# Editing a nanobody against a Flammeovirga STAS/SEC14 domain-containing protein

Target, a STAS/SEC14 domain-containing protein from Flammeovirga: MNKIYTCNAAVIDVTDFPIVTMTCLSENPTHQDIIEFKALKEKVFDKFDTPFVVIDDSSNIKWISSSARAEYGRLLNEHDKRYQNLLRAYFIVAPNKLMKVILNTMNKIFKREIRQYVYDDIDMARSFAELDSEVIKSISNVS

Starting nanobody, numbered sequentially along the chain: DVQLVESGGGLVQPGGSLRLSCAASESISRFNFMAWYRQGPGEQRELVAVILSNGRIAYADSVKGRFTISRDNAKNMVYLLMSNLRPEDTAVYYCNRDSRGPWGQGTQVTVSS

A model of the two together, with the target as the first chain:
Amino acid sequence: MNKIYTCNAAVIDVTDFPIVTMTCLSENPTHQDIIEFKALKEKVFDKFDTPFVVIDDSSNIKWISSSARAEYGRLLNEHDKRYQNLLRAYFIVAPNKLMKVILNTMNKIFKREIRQYVYDDIDMARSFAELDSEVIKSISNVS
Amino acid sequence: DVQLVESGGGLVQPGGSLRLSCAASESISRFNFMAWYRQGPGEQRELVAVILSNGRIAYADSVKGRFTISRDNAKNMVYLLMSNLRPEDTAVYYCNRDSRGPWGQGTQVTVSS
């Protein structure tokens, strides 16, 4: 069974479900890259029927154009509503200031329905995602 | 930034095999991933294979089961073993750590009868 999905600028790895990891393959994702990523994310995430968490590894990103930022903001706003019943949190790897500023700006513009946690490296993000995934397993067993 | 030099391309008959190599000027173990891309005549560059820093691998559907990506961190090398080659695999192949470049010269693979 395929556990890892890819488009030109992204990989989505579901091998460790309920921990889902997304990796950006571009230092400068374009507007078109965001469109392709959105389609891939929906293809993968729409199949889930139990709670999950996401590690979002954006550590490769060094620059995002204004049009790509706008598209990404619309993606997040739409996907917060789409997945809020099952997606518990994003654990975001953003070691540089640009990505932190972009994320903070989006959070001021949009009321985010899904929790976000930001970390400097993947190991930290994974550690906290693993802790949250243990809560998911506990909740699922009770219901 | 990192310099990447592709080699190992050539002319091969359908059903044949080639191994591409990518030599990096810096340690590849520090990158989140390494990948192979290709660009056929008149086509856009497309992802062929990616190997993540945790060792996990993904392939484009068009090459699954025929191509194998691997790396040797000690030698700063990434490889693409291509088998059962088809004419539609004809392209310039590039390795990279960024889907947007910069790109090296690439290595030409031509599959023709």
């Amino acid at each position: 069974m395929n556990k890892i999905y890819t488009c030109n600028a992204a990989v989505i790895d579901v091998t460790d479900f309920p921990i889902v990891t997304m990796t950006c393959l571009s230092e400068n994702p374009t507007h078109q890259d965001i469109i392709e990523f959105k389609a891939l994310k929906e293809k993968v995430f729409d199949k889930f029927d139990t709670p999950f968490v996401v590690i979002d590894d954006s550590s490769n990103i060094k620059w995002i154009s204004s049009s790509a930022r706008a598209e990404y903001g619309r993606l997040l706003n739409e996907h917060d509503k789409r997945y809020q019943n099952l997606l518990r949190a994003y654990f975001i790897v953003a070691p540089n200031k640009l990505m932190k500023v972009i994320l903070n700006t989006m959070n001021k513009i949009f009321k985010r329905e899904i929790r976000q946690y930001v970390y400097d490296d993947i190991d930290m993000a994974r550690s906290f995602a693993e802790l949250d995934s243990e809560v998911i397993k506990s909740i699922s067993n009770v219901s | 930034d990192v310099q990447l030099v592709e080699s190992g391309g050539g002319l091969v008959q359908p059903g044949g095999s080639l191994r591409l190599s990518c030599a990096a000027s810096e340690s590849i173990s520090r990158f989140n991933f390494m990948a192979w891309y290709r660009q056929g005549p008149g086509e856009q560059r497309e992802l062929v294979a990616v190997i993540l820093s945790n060792g996990r691998i993904a392939y484009a559907d068009s090459v699954k089961g025929r191509f194998t990506i691997s790396r040797d961190n000690a030698k700063n090398m990434v490889y693409l073993l291509m088998s059962n080659l088809r004419p539609e695999d004809t392209a310039v192949y590039y390795c990279n750590r960024d889907s947007r470049g910069p790109w090296g010269q690439g290595t030409q693979v031509t599959v023709s009868s």

All structures and outcomes here come from computation, with no experimental measurement.

## Threonine in place of Asp98

Problem: What does threonine in place of Asp98 do in the nanobody's CDR3?

Solution: The mutant ranks worse and has no reliable pose. Asp98 lies against target Ser26 and Glu27, hydrogen-bonding to the Glu27 backbone. Threonine removes a like charge beside Glu27, but may be too short to preserve that bond.

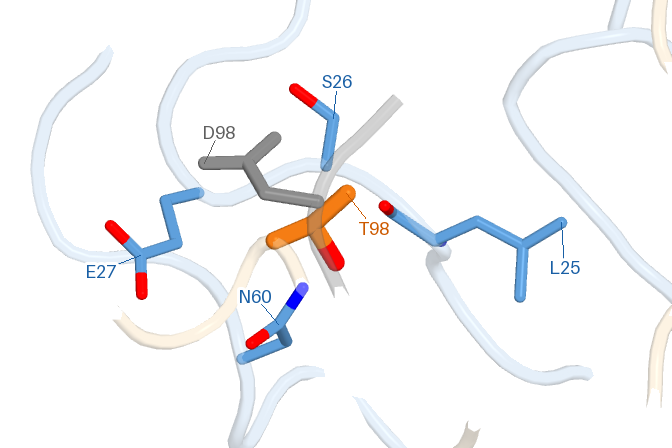
Threonine in place of Asp98, overlaid on the parent's pose near target Glu27, with the old side chain gray, the new orange and the target blue. In every panel, a dashed line is a polar contact in that particular model; only those that persist from model to model count as bonds in the text.

## Histidine in place of Asn32, isoleucine in place of Ser99

Problem: How do histidine in place of Asn32 (CDR1) and isoleucine in place of Ser99 (CDR3) fare together?

Solution: Predicted affinity decreases, and the binding mode becomes uncertain. Asn32 hydrogen-bonds to target Ser59, while Ser99 pairs backbones with target Leu25. Either larger replacement could be responsible.

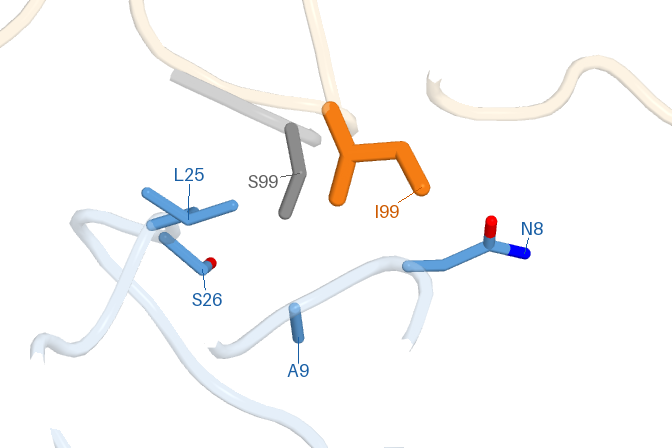
Isoleucine in place of Ser99, near target Leu25 and Ser26.

## Leucine in place of Ala58

Problem: In CDR2, what follows from leucine in place of Ala58?

Solution: This mutant is inferior by the score and cannot be placed confidently. Alanine rests against the target's strand residues Ile4 and Thr6, where room may be limited.

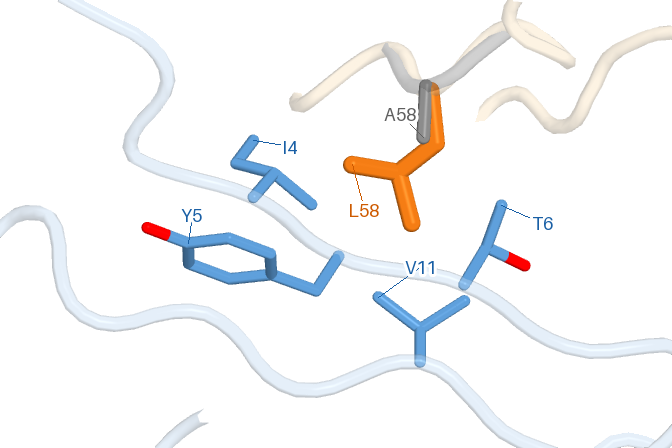
Leucine in place of Ala58, overlaid on the parent's pose near target Ile4 and Thr6.

## Histidine in place of Phe33

Problem: How does CDR1 respond to histidine in place of Phe33?

Solution: The mutant ranks better and becomes the parent sequence. Both rings contact target Leu25. The backbone of nanobody Arg97 gains a hydrogen bond to target Asn60, while Ala58 leaves target Thr6, so the benefit may be indirect.

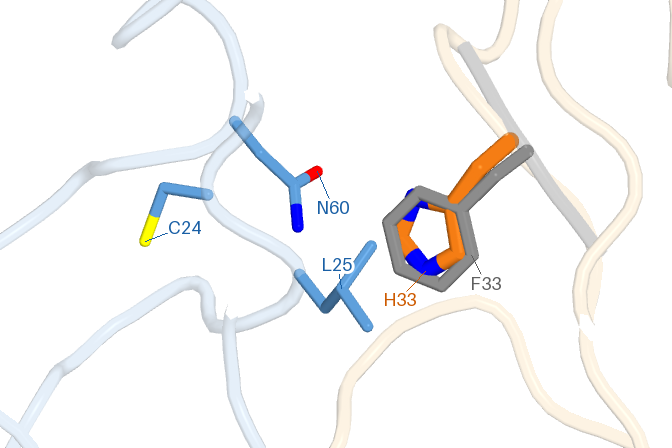
Histidine in place of Phe33, near target Leu25 and Asn60.

## Asparagine in place of Arg100

Problem: What happens with asparagine in place of Arg100 in CDR3?

Solution: Predicted affinity increases, and the edit is kept. Arginine lies against target Asn28 and Thr30 and hydrogen-bonds to the Asn28 backbone. Asparagine trades the packing for added bonds to target Ser26 and Asp33, suggesting that a compact amide suits this polar patch.

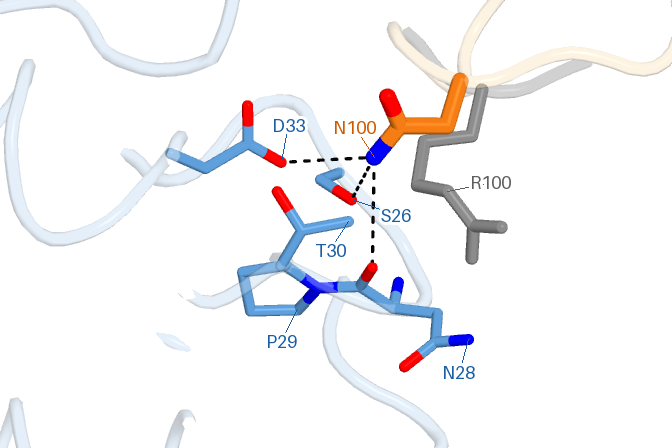
Asparagine in place of Arg100, near target Ser26, Asn28 and Asp33.

## Asparagine in place of Asp98 and Ser99

Problem: How does CDR3 fare with asparagine in place of both Asp98 and Ser99?

Solution: The mutant is superior by the score, and both edits carry forward. Asn98 keeps the bond to target Glu27's backbone, sheds the like charge and adds a bond to target Asn28. Asn99 retains the backbone pairing with target Leu25 and adds bonds to Ser26 and Asp33. Either edit, or both, could explain the gain.

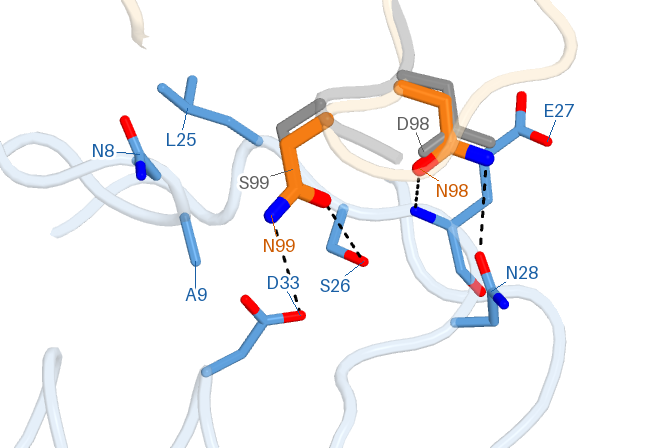
Asparagine in place of Asp98 and Ser99, near target Ser26, Glu27, Asn28 and Asp33.

## Glutamine in place of Leu52, tyrosine in place of Asn98

Problem: What comes of glutamine in place of Leu52 (CDR2) with tyrosine in place of Asn98 (CDR3)?

Solution: The mutant ranks far worse, with no dependable pose. Leu52 covers target Val11 and Thr23, and Asn98 bonds to target Glu27 and Asn28. Added polarity at the former site or bulk at the latter could be the cause.

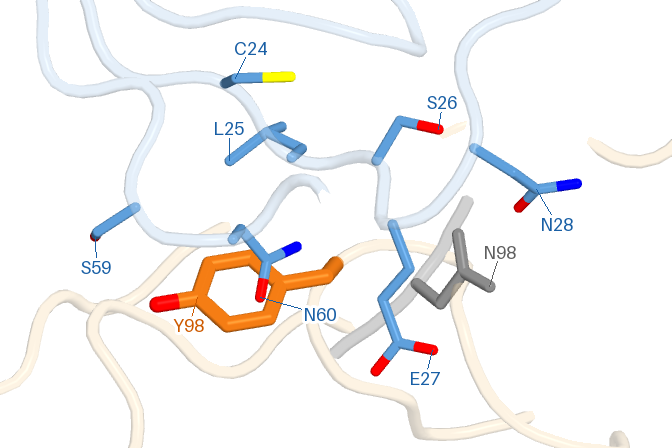
Tyrosine in place of Asn98, overlaid on the parent's pose near target Glu27 and Asn28.

## Leucine in place of Val50, serine in place of Arg56

Problem: How does CDR2 handle leucine in place of Val50 alongside serine in place of Arg56?

Solution: Predicted affinity decreases sharply, and no convincing pose emerges. Val50 touches target Val11, while Arg56 forms salt bridges with target Asp13 and Asp16. Serine cannot supply that charge, though leucine's size may also matter.

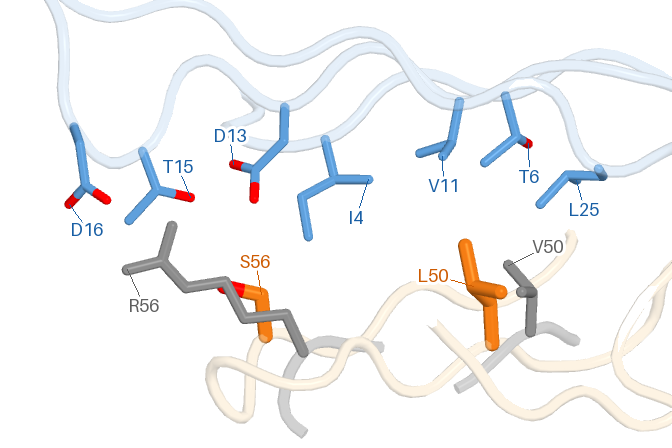
Leucine in place of Val50 and serine in place of Arg56, near target Val11, Asp13 and Asp16.

## Isoleucine in place of Ala58

Problem: What does isoleucine in place of Ala58 do in CDR2?

Solution: It ranks worse. Alanine now only grazes target Ile4 and Thr6, whereas isoleucine contacts both, plus Val11. However, nanobody framework residue Leu47 loses its contact with target Thr6 and its backbone bond to Asn8. The extra bulk may displace the framework.

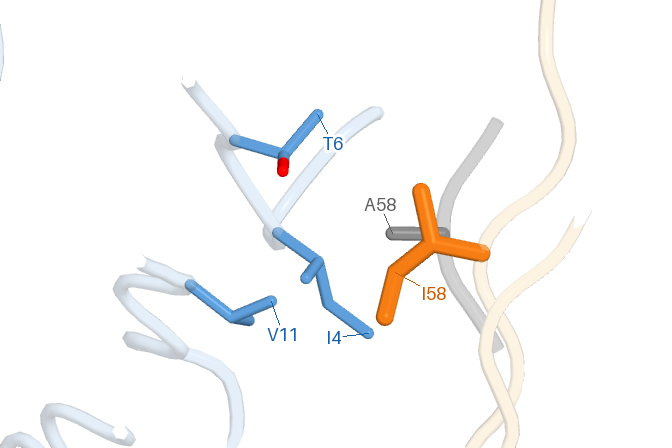
Isoleucine in place of Ala58, near target Ile4, Thr6 and Val11.

## Methionine in place of Val50

Problem: Elsewhere in CDR2, what is the effect of methionine in place of Val50?

Solution: The mutant is markedly inferior by the score. Methionine keeps valine's contact with target Val11 and reaches Leu25, but nanobody Leu47 loses target Thr6 and Asn8, and Leu52 loses Val11. A longer side chain apparently unsettles its neighbours.

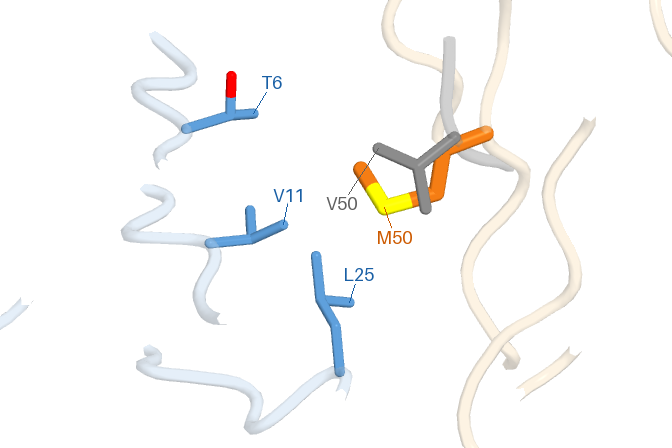
Methionine in place of Val50, near target Val11 and Leu25.

## Leucine in place of Asn99

Problem: How does leucine in place of Asn99 affect CDR3?

Solution: Predicted affinity decreases greatly. Leucine preserves the packing and the backbone pairing with target Leu25, but cannot hydrogen-bond to Ser26 or Asp33. Nanobody Asn98 and Asn100 also lose their bonds to target Asn28. The amide probably helps organize the loop.

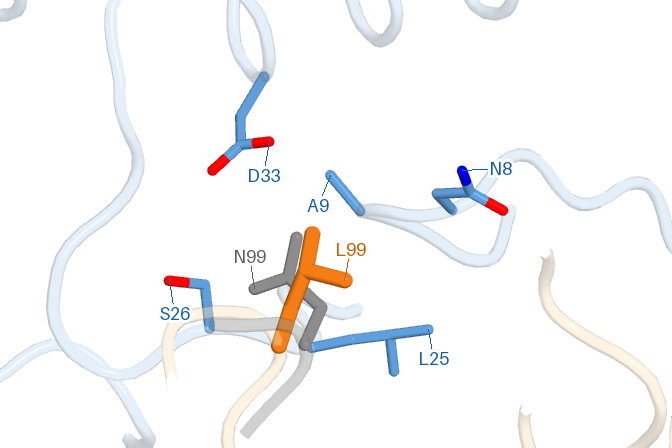
Leucine in place of Asn99, near target Ser26 and Asp33.

## Phenylalanine in place of His33

Problem: What does restoring phenylalanine in place of His33 do to CDR1 now?

Solution: The ranking is essentially unchanged, and the parent sequence stays. Either ring meets target Leu25. Nanobody Arg97 loses its bonds to target Asn60, perhaps offset by gains such as Ala58 touching target Thr6.

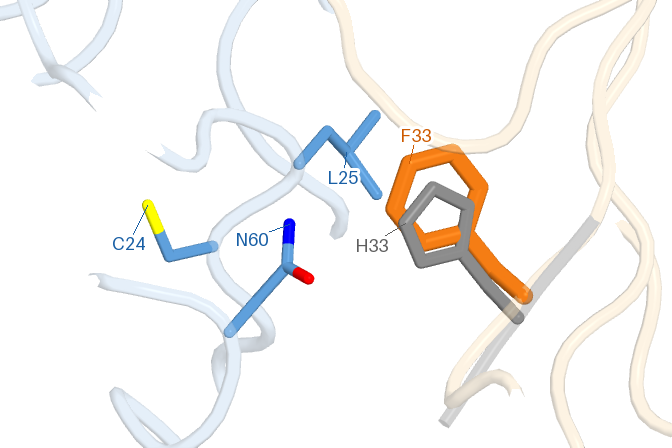
Phenylalanine in place of His33, near target Leu25 and Asn60.

## Lysine in place of Asn98

Problem: How does CDR3 fare with lysine in place of Asn98?

Solution: This mutant ranks much worse. Lysine contacts target Glu27 and pairs backbones with it, yet forms no salt bridge. The bond to target Asn28 disappears, as do nanobody Arg97's bonds to target Asn60. Fit seems to matter more here than opposite charge.

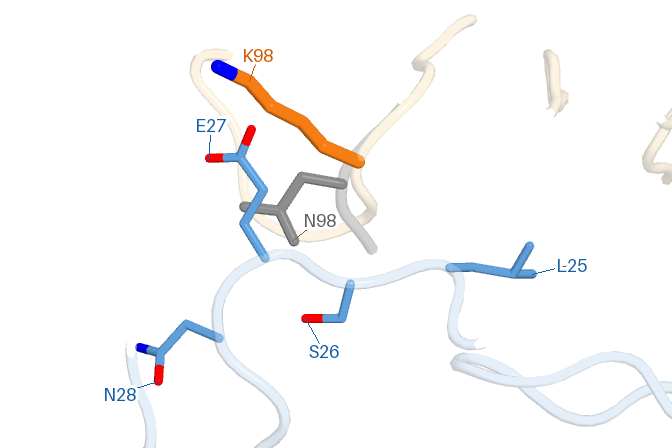
Lysine in place of Asn98, near target Glu27 and Asn28.

## Phenylalanine in place of His33, glutamine in place of Tyr59

Problem: What results from phenylalanine in place of His33 (CDR1) with glutamine in place of Tyr59 (CDR2)?

Solution: Predicted affinity increases, giving a new parent sequence. Phe33 keeps target Leu25 and adds Asn60, and nanobody Leu47 also reaches Leu25. Phenylalanine alone is neutral, so glutamine appears to make the difference in this pairing. Its contacts do not show why: like tyrosine, it only brushes target Thr6.

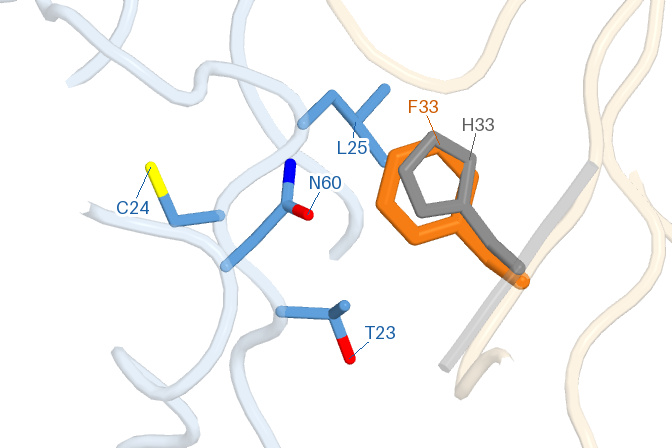
Phenylalanine in place of His33, near target Thr23, Leu25 and Asn60.

## Tyrosine in place of Asn99

Problem: What does tyrosine in place of Asn99 bring to CDR3?

Solution: By the score, the mutant is far inferior. Tyrosine bonds to target Asn8 and keeps the backbone pairing with Leu25, but loses the hydrogen bonds to Ser26 and Asp33. Its ring probably cannot reproduce the amide's geometry.

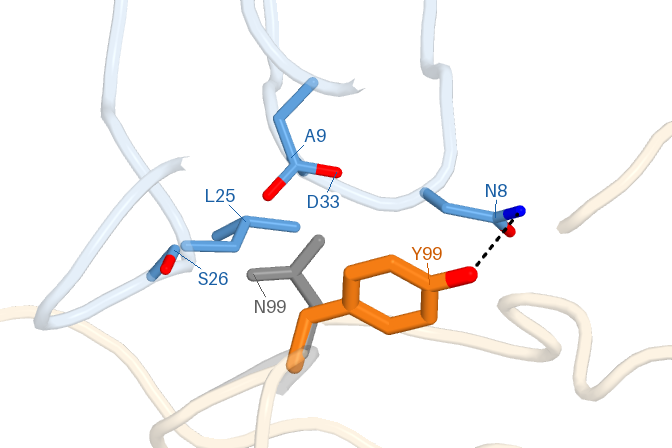
Tyrosine in place of Asn99, near target Asn8, Ser26 and Asp33.

## The resulting design

The best design carries glutamine in place of Tyr59 and asparagine in place of Asp98, Ser99 and Arg100. It ranks far better than the start, with a confidently predicted interface.

Final sequence: DVQLVESGGGLVQPGGSLRLSCAASESISRFNFMAWYRQGPGEQRELVAVILSNGRIAQADSVKGRFTISRDNAKNMVYLLMSNLRPEDTAVYYCNRNNNGPWGQGTQVTVSS

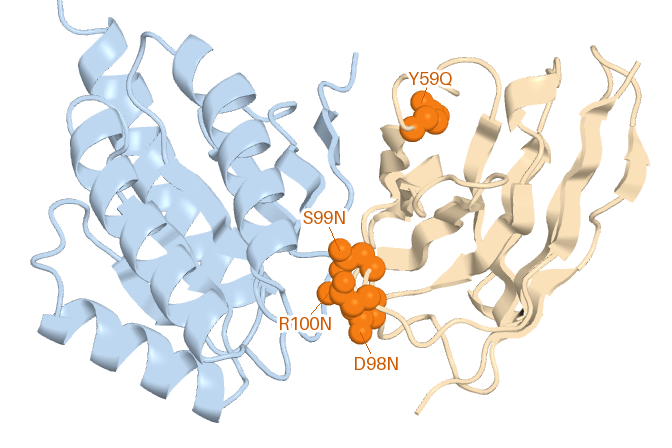
The final complex, with the target pale blue, the nanobody pale orange and changed side chains as orange spheres.

## What this target wants

The predictions favor compact, neutral amides at nanobody positions 98 to 100, hydrogen-bonding to target Ser26, Glu27, Asn28 and Asp33. They disfavor threonine or lysine at 98, and leucine or tyrosine at 99.

Against the target's strands, they favor small side chains, Val50 and Ala58, since added bulk tends to cost framework Leu47 its hold on target Thr6 and Asn8. Either tested ring at nanobody position 33 covers target Leu25, and Phe33 does best alongside Gln59.

The modelled interface also rests on nanobody Arg56 pairing with target Asp13 and Asp16, Arg97 bonding to target Asn60, and Asn32 bonding to target Asp57, though none is tested alone. Overall, the predictions favor avoiding larger side chains that gain a contact at their neighbours' expense.